Designing a minibinder against a Bradyrhizobium DUF6968 family protein

The binder covers a mixed surface on this DUF6968 family protein from Bradyrhizobium: an arginine-rich strand, one face of a helix and nearby loops. It is an 81-residue helical minibinder that initially docks mainly through its third and fourth helices. All structures and binding outcomes here come from computation, not from measurement.

Target sequence: MLWNERALIEYEFNYGRQQRKAVARLGFPERDNAFEDEWVCSFQIEGLKDGRVRRARGADGLQALTIASMAVRGLLDRLKMIRVENEPYEVVFPRYLPFCFGVEFHRQLCQMVDECVTRKKRQISRRRSRRN

Starting binder sequence: SEEYIAMLREIAELNPSYREPVEKILRALDLVEAGKITPEEAKEARKGIPDIMAVAFQYRNPNLVELLDFLDELYVELQKY

This is the structural model for those sequences.
Amino acid sequence: MLWNERALIEYEFNYGRQQRKAVARLGFPERDNAFEDEWVCSFQIEGLKDGRVRRARGADGLQALTIASMAVRGLLDRLKMIRVENEPYEVVFPRYLPFCFGVEFHRQLCQMVDECVTRKKRQISRRRSRRN
Amino acid sequence: SEEYIAMLREIAELNPSYREPVEKILRALDLVEAGKITPEEAKEARKGIPDIMAVAFQYRNPNLVELLDFLDELYVELQKY
Repeated sequence: MLWNERALIEYEFNYGRQQRKAVARLGFPERDNAFEDEWVCSFQIEGLKDGRVRRARGADGLQALTIASMAVRGLLDRLKMIRVENEPYEVVFPRYLPFCFGVEFHRQLCQMVDECVTRKKRQISRRRSRRN
Repeated sequence: SEEYIAMLREIAELNPSYREPVEKILRALDLVEAGKITPEEAKEARKGIPDIMAVAFQYRNPNLVELLDFLDELYVELQKY
């Protein structure tokens, strides 16, 4: 491991037909250059063919961490037959609702999610009422 | 290399707010190859890289991780000037 301290998270899993062992790691965001407000967050999936440590960069620690987490998610989404004993990787490395099309579109996406959640909650409530 | 330039141009085309950061990166690539980049030009180009990483990731590009690798390598290179 090329880390000078333990990762923020280590996520063990198996993948592929051979069920090869791999570990996804996400580091703590750190300032990369003291005279420039640049942040870096390291990440990797050890056990892949190209399992080298990579870096995401951001204007602050949260942005760098968010990009790194989404990059790990992108690497995991490429893999097949992932098996884990704990939380699914989608829970650990969630997707980001995009701002790339502007704040108004992002708000529309958020509203669609909220409406879907509300609908699901009503569905669950109706089932409980029928059983009672 | 040409794949990553195409991805950068796509970002600039889809989001006008990122045209200037992308153009600075593309110009910096040309200047580095020509051996004519100034420290100020290198600084201006690398300052836009985190913003490009953030927006590129949101487009759900299938080659995102490779683009991040390219941008990180470019960032490190641009720090040398």

Each candidate edits the working design, the best binder so far, and is compared with it.

The binder with p.Val65Ile/p.Asp69Gly is predicted to underperform the starting design, which is retained. In binder helix 4, Ile65 keeps target Leu75 and trades Arg54 for Ala71 and Arg78. Gly69 gives up the aspartate's salt bridges to target Arg52 and Arg54 and supplies nothing in return, a plausible but unisolated cause.

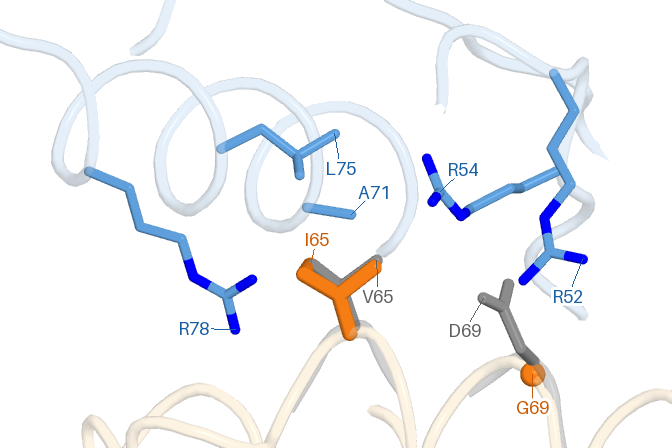
Edits p.Val65Ile/p.Asp69Gly near target Arg52, Arg54, Ala71, Leu75 and Arg78, with old side chains gray, new ones orange and target residues blue. Here and below, any dashes link polar atoms that lie close in one sampled model; some don't hold up in repeat predictions, and the text doesn't count them.

In the model, p.Pro50Val appears to boost binding and is carried forward. Valine in helix 3 rests against target Arg57 and Gly58, as proline did. Elsewhere, binder Arg46 reaches target Phe35, and binder Leu68 shifts from target Ile67 to Phe43 and Ala56. Removing proline may let the helix settle more favorably.

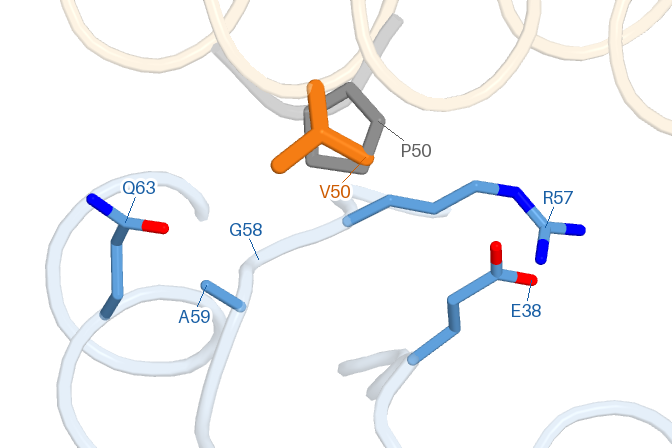
Edit p.Pro50Val near target Arg57, Gly58 and Ala59.

The p.Pro62Ile/p.Asp69Val/p.Tyr75Phe combination reduces predicted affinity and is discarded. Three polar interactions disappear together: the binder loop's backbone hydrogen bond from position 62 to target Arg78, the salt bridging at position 69, and the hydrogen bond from binder Tyr75 to target Glu38. Phe75 preserves the ring packing but lacks the hydroxyl.

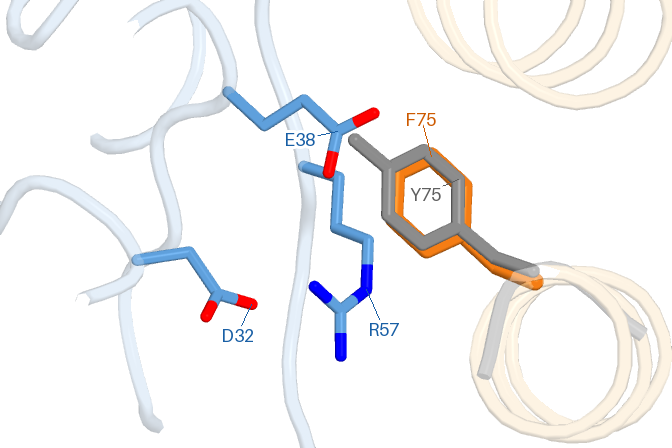
Edit p.Tyr75Phe near target Asp32, Glu38 and Arg57.

Prediction marks p.Gly48Ala/p.Tyr59Phe/p.Gln79Lys as probably a better binder, and it becomes the working design. Binder Ala48 makes no steady contact. At the end of helix 3, Phe59 adds target Phe101 to the tyrosine's contact with Cys100. In helix 4, Lys79 turns a hydrogen bond with target Asp32 into a salt bridge. Either gain could contribute.

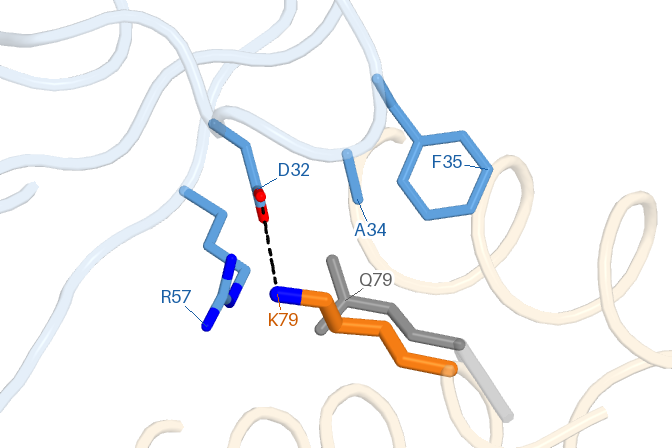
Edit p.Gln79Lys near target Asp32, Phe35 and Arg57.

For p.Leu64Ala, the computed binding outlook is positive, and the edit is kept. Neither side chain at this helix 4 position steadily touches the target. Binder Ala54 loses target Gln63, and binder Lys79 approaches the like-charged target Arg57, so the contacts do not explain the gain.

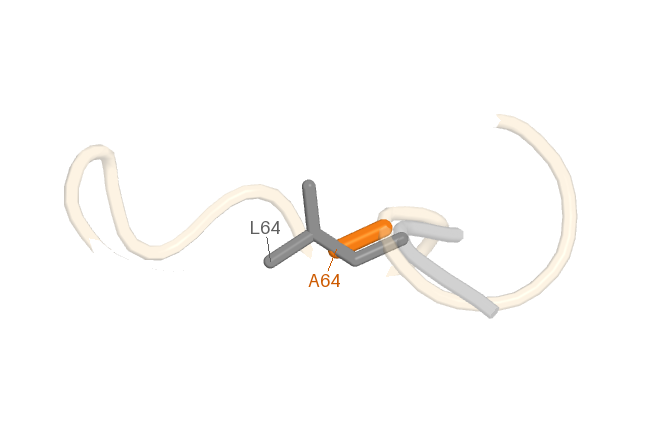
Edit p.Leu64Ala, with no target residue close enough to be drawn.

The binder with p.Arg60Tyr/p.Asp69Ser is expected to bind less well than the working design and is dropped. Binder Arg60, though close to the positive target Arg95, hydrogen-bonds to the backbone of target Tyr96; tyrosine makes no steady contact. Ser69 offers only a hydrogen bond to target Arg54 in place of the salt bridges.

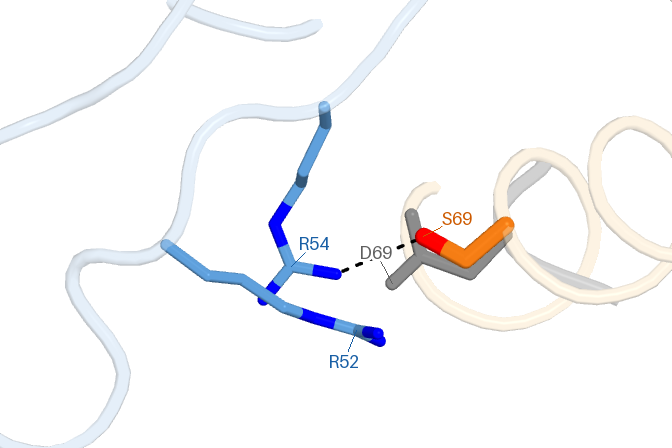
Edit p.Asp69Ser near target Arg52 and Arg54.

By computation, p.Ala28Gly/p.Phe57Leu appears to improve binding, and both edits are adopted. Position 28 in binder helix 2 has no steady target contact. In helix 3, Leu57 keeps target Met70 and Ala71 but releases Ile67. The smaller hydrophobic group may fit the target helix more easily, although the two edits are not separated.

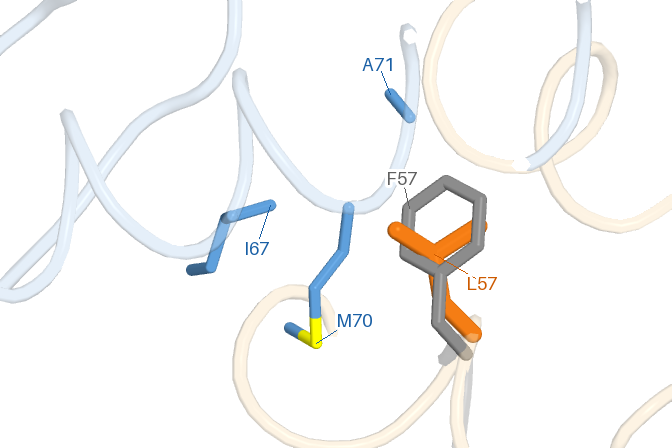
Edit p.Phe57Leu near target Ile67, Met70 and Ala71.

The p.Phe59Tyr substitution lowers predicted affinity, so phenylalanine stays. Tyrosine loses target Phe101 and only grazes Cys100, while binder Asn15 and Val55 also lose their contacts with that cysteine. This isolated reversal suggests that a hydroxyl suits the nonpolar patch poorly, and that Phe59 contributed to the earlier three-edit gain.

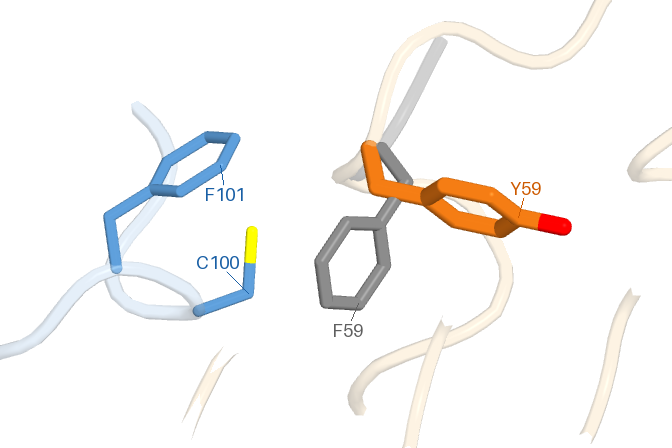
Edit p.Phe59Tyr near target Cys100 and Phe101.

The model rates p.Phe59Leu/p.Tyr75Trp as probably a worse binder, and it is set aside. Binder Leu59 reaches target Phe101 but no longer Cys100. Binder Trp75 still lies against target Glu38 and Arg57, without the hydrogen bond to Glu38. Both replacements seem to reproduce only part of the original residue's role.

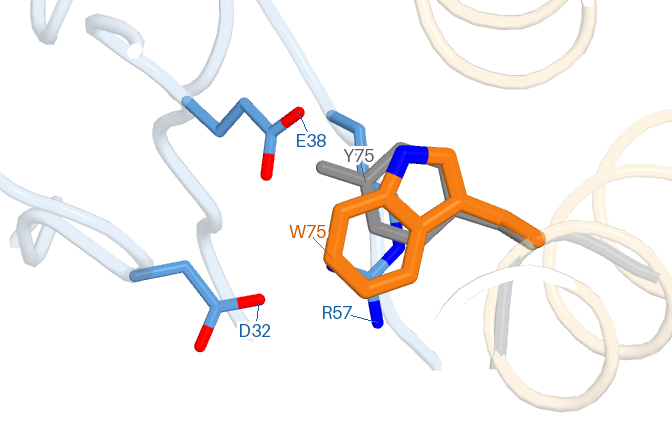
Edit p.Tyr75Trp near target Asp32, Glu38 and Arg57.

For p.Gln58Ile/p.Arg60Gln/p.Tyr75Asp, the predicted binding outlook is strongly negative, and none is kept. Binder Gln58 hydrogen-bonds to the backbone of target Phe99 and Cys100, which an isoleucine side chain cannot do. Binder Gln60 only brushes target Arg95. Binder Asp75 gains a salt bridge to target Arg57 but sits near the acidic Asp32 and Glu38. Lost hydrogen bonds and repulsion probably compound each other.

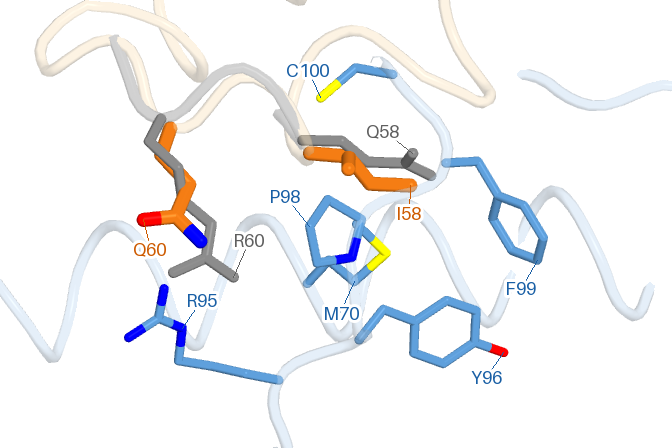
Edits p.Gln58Ile/p.Arg60Gln near target Arg95, Pro98, Phe99 and Cys100.

The binder with p.Asp69Tyr is predicted to roughly match the working design, which remains unchanged. The salt bridges to target Arg52 and Arg54 give way to ring packing against Phe43 and Arg54. Negative charge is therefore not essential here; a large ring apparently compensates in a way that glycine, valine and serine may not.

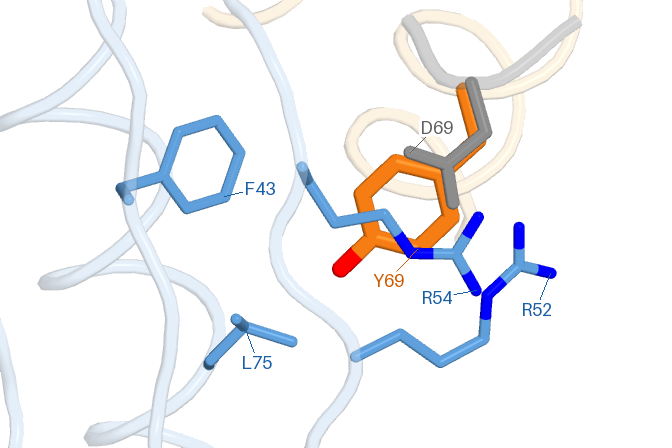
Edit p.Asp69Tyr near target Phe43, Arg52 and Arg54.

In the model, p.Glu66Lys appears to compromise binding and is rejected. Glutamate in binder helix 4 forms a salt bridge with target Arg78, whereas lysine finds no steady partner. With no other contact changing, the lost charge pairing is the likely cause.

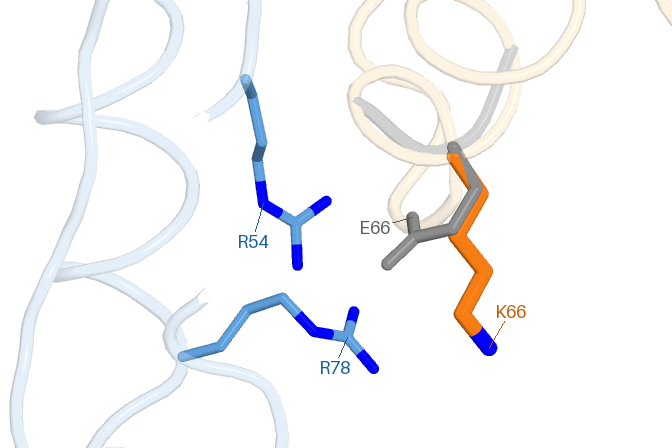
Edit p.Glu66Lys near target Arg54 and Arg78.

The p.Asn15Ala/p.Val55Leu/p.Val65Leu combination weakens computed affinity and is not retained. Binder Ala15 cannot make the asparagine's hydrogen bond to the target Cys100 backbone. Binder Leu55 keeps its contact with that cysteine, but binder Tyr18 loses its own. Binder Leu65 leaves target Arg54 and reaches Gly74 and Arg78. A looser hold on the target loop may be responsible.

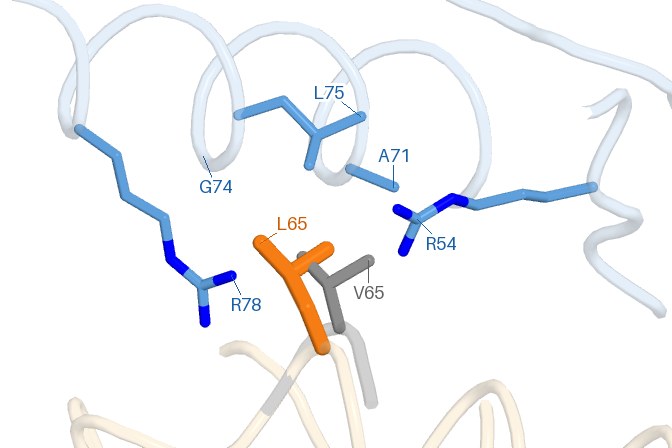
Edit p.Val65Leu near target Arg54, Ala71, Gly74, Leu75 and Arg78.

Prediction marks p.Ala54Gly/p.Arg60Asp/p.Glu66Asn as probably a weaker binder, and the working design stands. Binder position 54 touches the target helix only lightly either way. Binder Asp60 makes no steady contact, despite a charge that could complement target Arg95, and binder Asn66 forfeits the salt bridge to target Arg78. Binder Phe59 also disengages from target Cys100 and Phe101, leaving several possible causes.

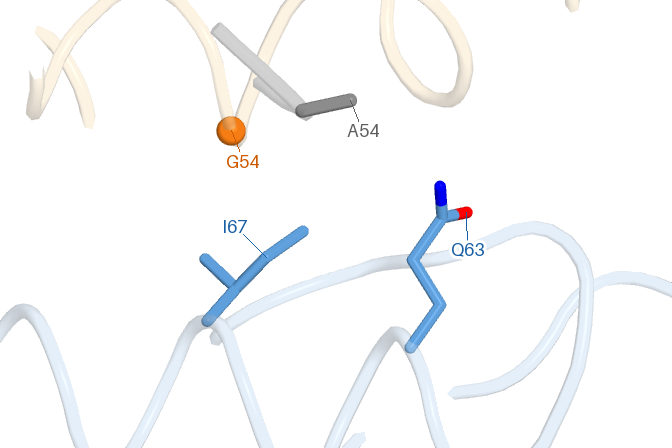
Edit p.Ala54Gly near target Gln63 and Ile67.

For p.Leu57Glu/p.Phe59Thr, the modelled binding outlook is negative, and the pair is discarded. Binder Glu57 keeps the contacts with target Met70 and Ala71 but places a charge against nonpolar groups. Binder Thr59 loses target Phe101 and scarcely reaches Cys100. Both changes plausibly erode hydrophobic packing.

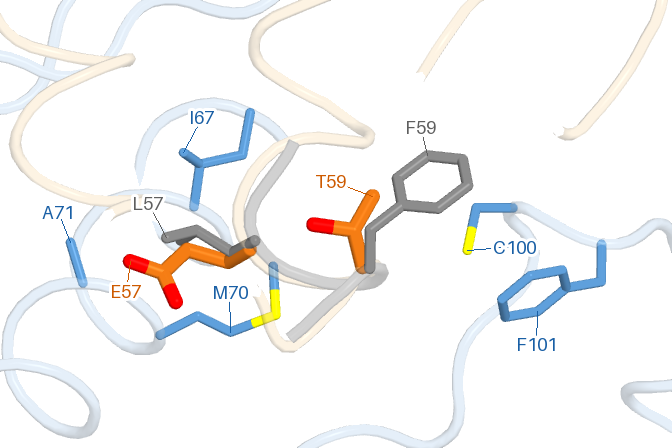
Edits p.Leu57Glu/p.Phe59Thr near target Met70, Ala71, Cys100 and Phe101.

The binder with p.Leu14Met/p.Val50Ala/p.Arg60Tyr is predicted to fall short of the working design and is dropped. In binder helix 1, Met14 skims target Phe101 just as leucine does. The smaller binder Ala50 keeps target Gly58 but loses Ala59, and binder Tyr60 again finds no partner. Their individual effects are unresolved.

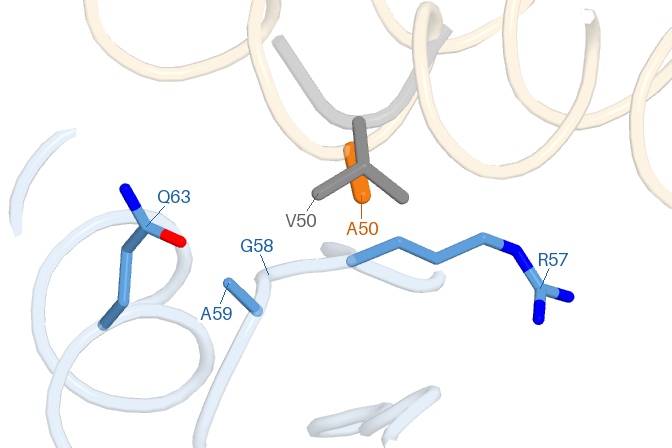
Edit p.Val50Ala near target Arg57, Gly58 and Ala59.

By computation, p.Leu68Arg appears to compromise binding severely and is rejected. Leucine in binder helix 4 lightly touches target Ile67 and Ala71. Arginine gains packing on target Phe43 and a hydrogen bond to the Arg55 backbone, but brings positive charge next to Arg54. Repulsion, and the cost of confining a charge in a largely nonpolar spot, probably outweigh the new contacts.

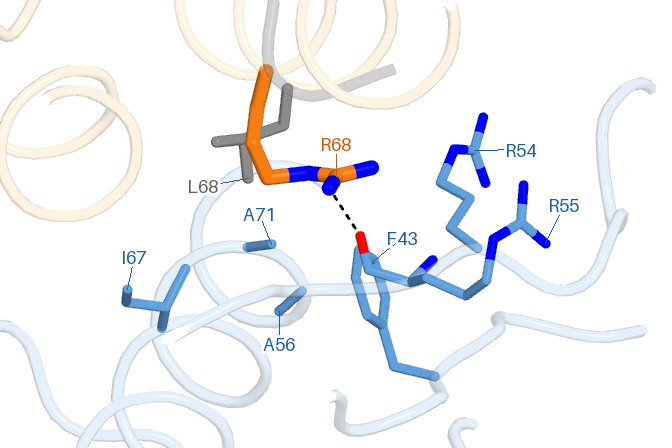
Edit p.Leu68Arg near target Phe43, Arg54, Arg55, Ile67 and Ala71.

The p.Arg46Lys/p.Met53Ala/p.Phe59Tyr combination sharply reduces predicted affinity and is discarded. In binder helix 3, Lys46 retains the charge but not the salt bridges to target Glu36 and Glu38, and Ala53 largely loses the methionine's packing on target Arg57. Binder Tyr59, already unfavorable alone, again retreats from target Cys100 and Phe101. The other two edits may deepen that loss.

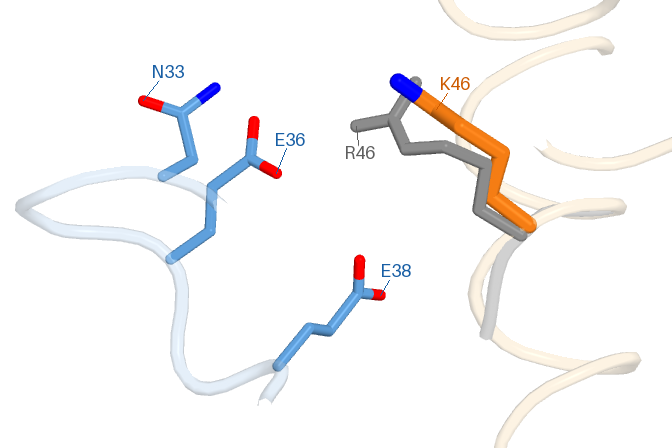
Edit p.Arg46Lys near target Asn33, Glu36 and Glu38.

The best design overall carries p.Ala28Gly/p.Gly48Ala/p.Pro50Val/p.Phe57Leu/p.Tyr59Phe/p.Leu64Ala/p.Gln79Lys. It is predicted to bind far better than the starting design, with a confidently modelled interface.

Final binder sequence: SEEYIAMLREIAELNPSYREPVEKILRGLDLVEAGKITPEEAKEARKAIVDIMAVALQFRNPNAVELLDFLDELYVELKKY

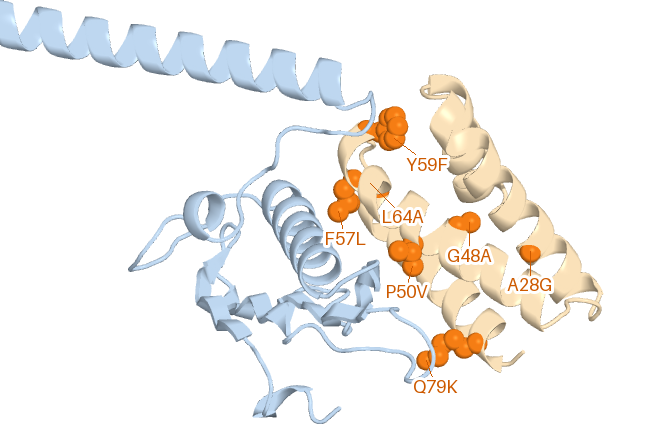
The final complex, with the target pale blue, the binder pale orange and side chains that differ from the start as orange spheres.

The predictions favor a nonpolar center on the binder: phenylalanine at 59 against target Cys100 and Phe101, leucine at 57 against Met70 and Ala71, valine at 50 against Gly58 and Ala59, and leucine at 68. Around it, they favor an acid at binder position 66 for target Arg78, and either aspartate or tyrosine at 69 beside target Arg54. Alanine is preferred to leucine at binder position 64, for reasons the contacts do not show.

Other preferences rest on combined edits and are less certain. These are binder Asn15 and Gln58 for hydrogen bonds to the target backbone around Cys100, binder Arg46, Tyr75 and Lys79 for the acidic target Asp32, Glu36 and Glu38, and retention of binder Met53, Arg60 and Val65. The clearest changes to avoid, according to the predictions, are a hydroxyl on the ring at binder position 59 and positive charge at 66 or 68, beside the target's arginines.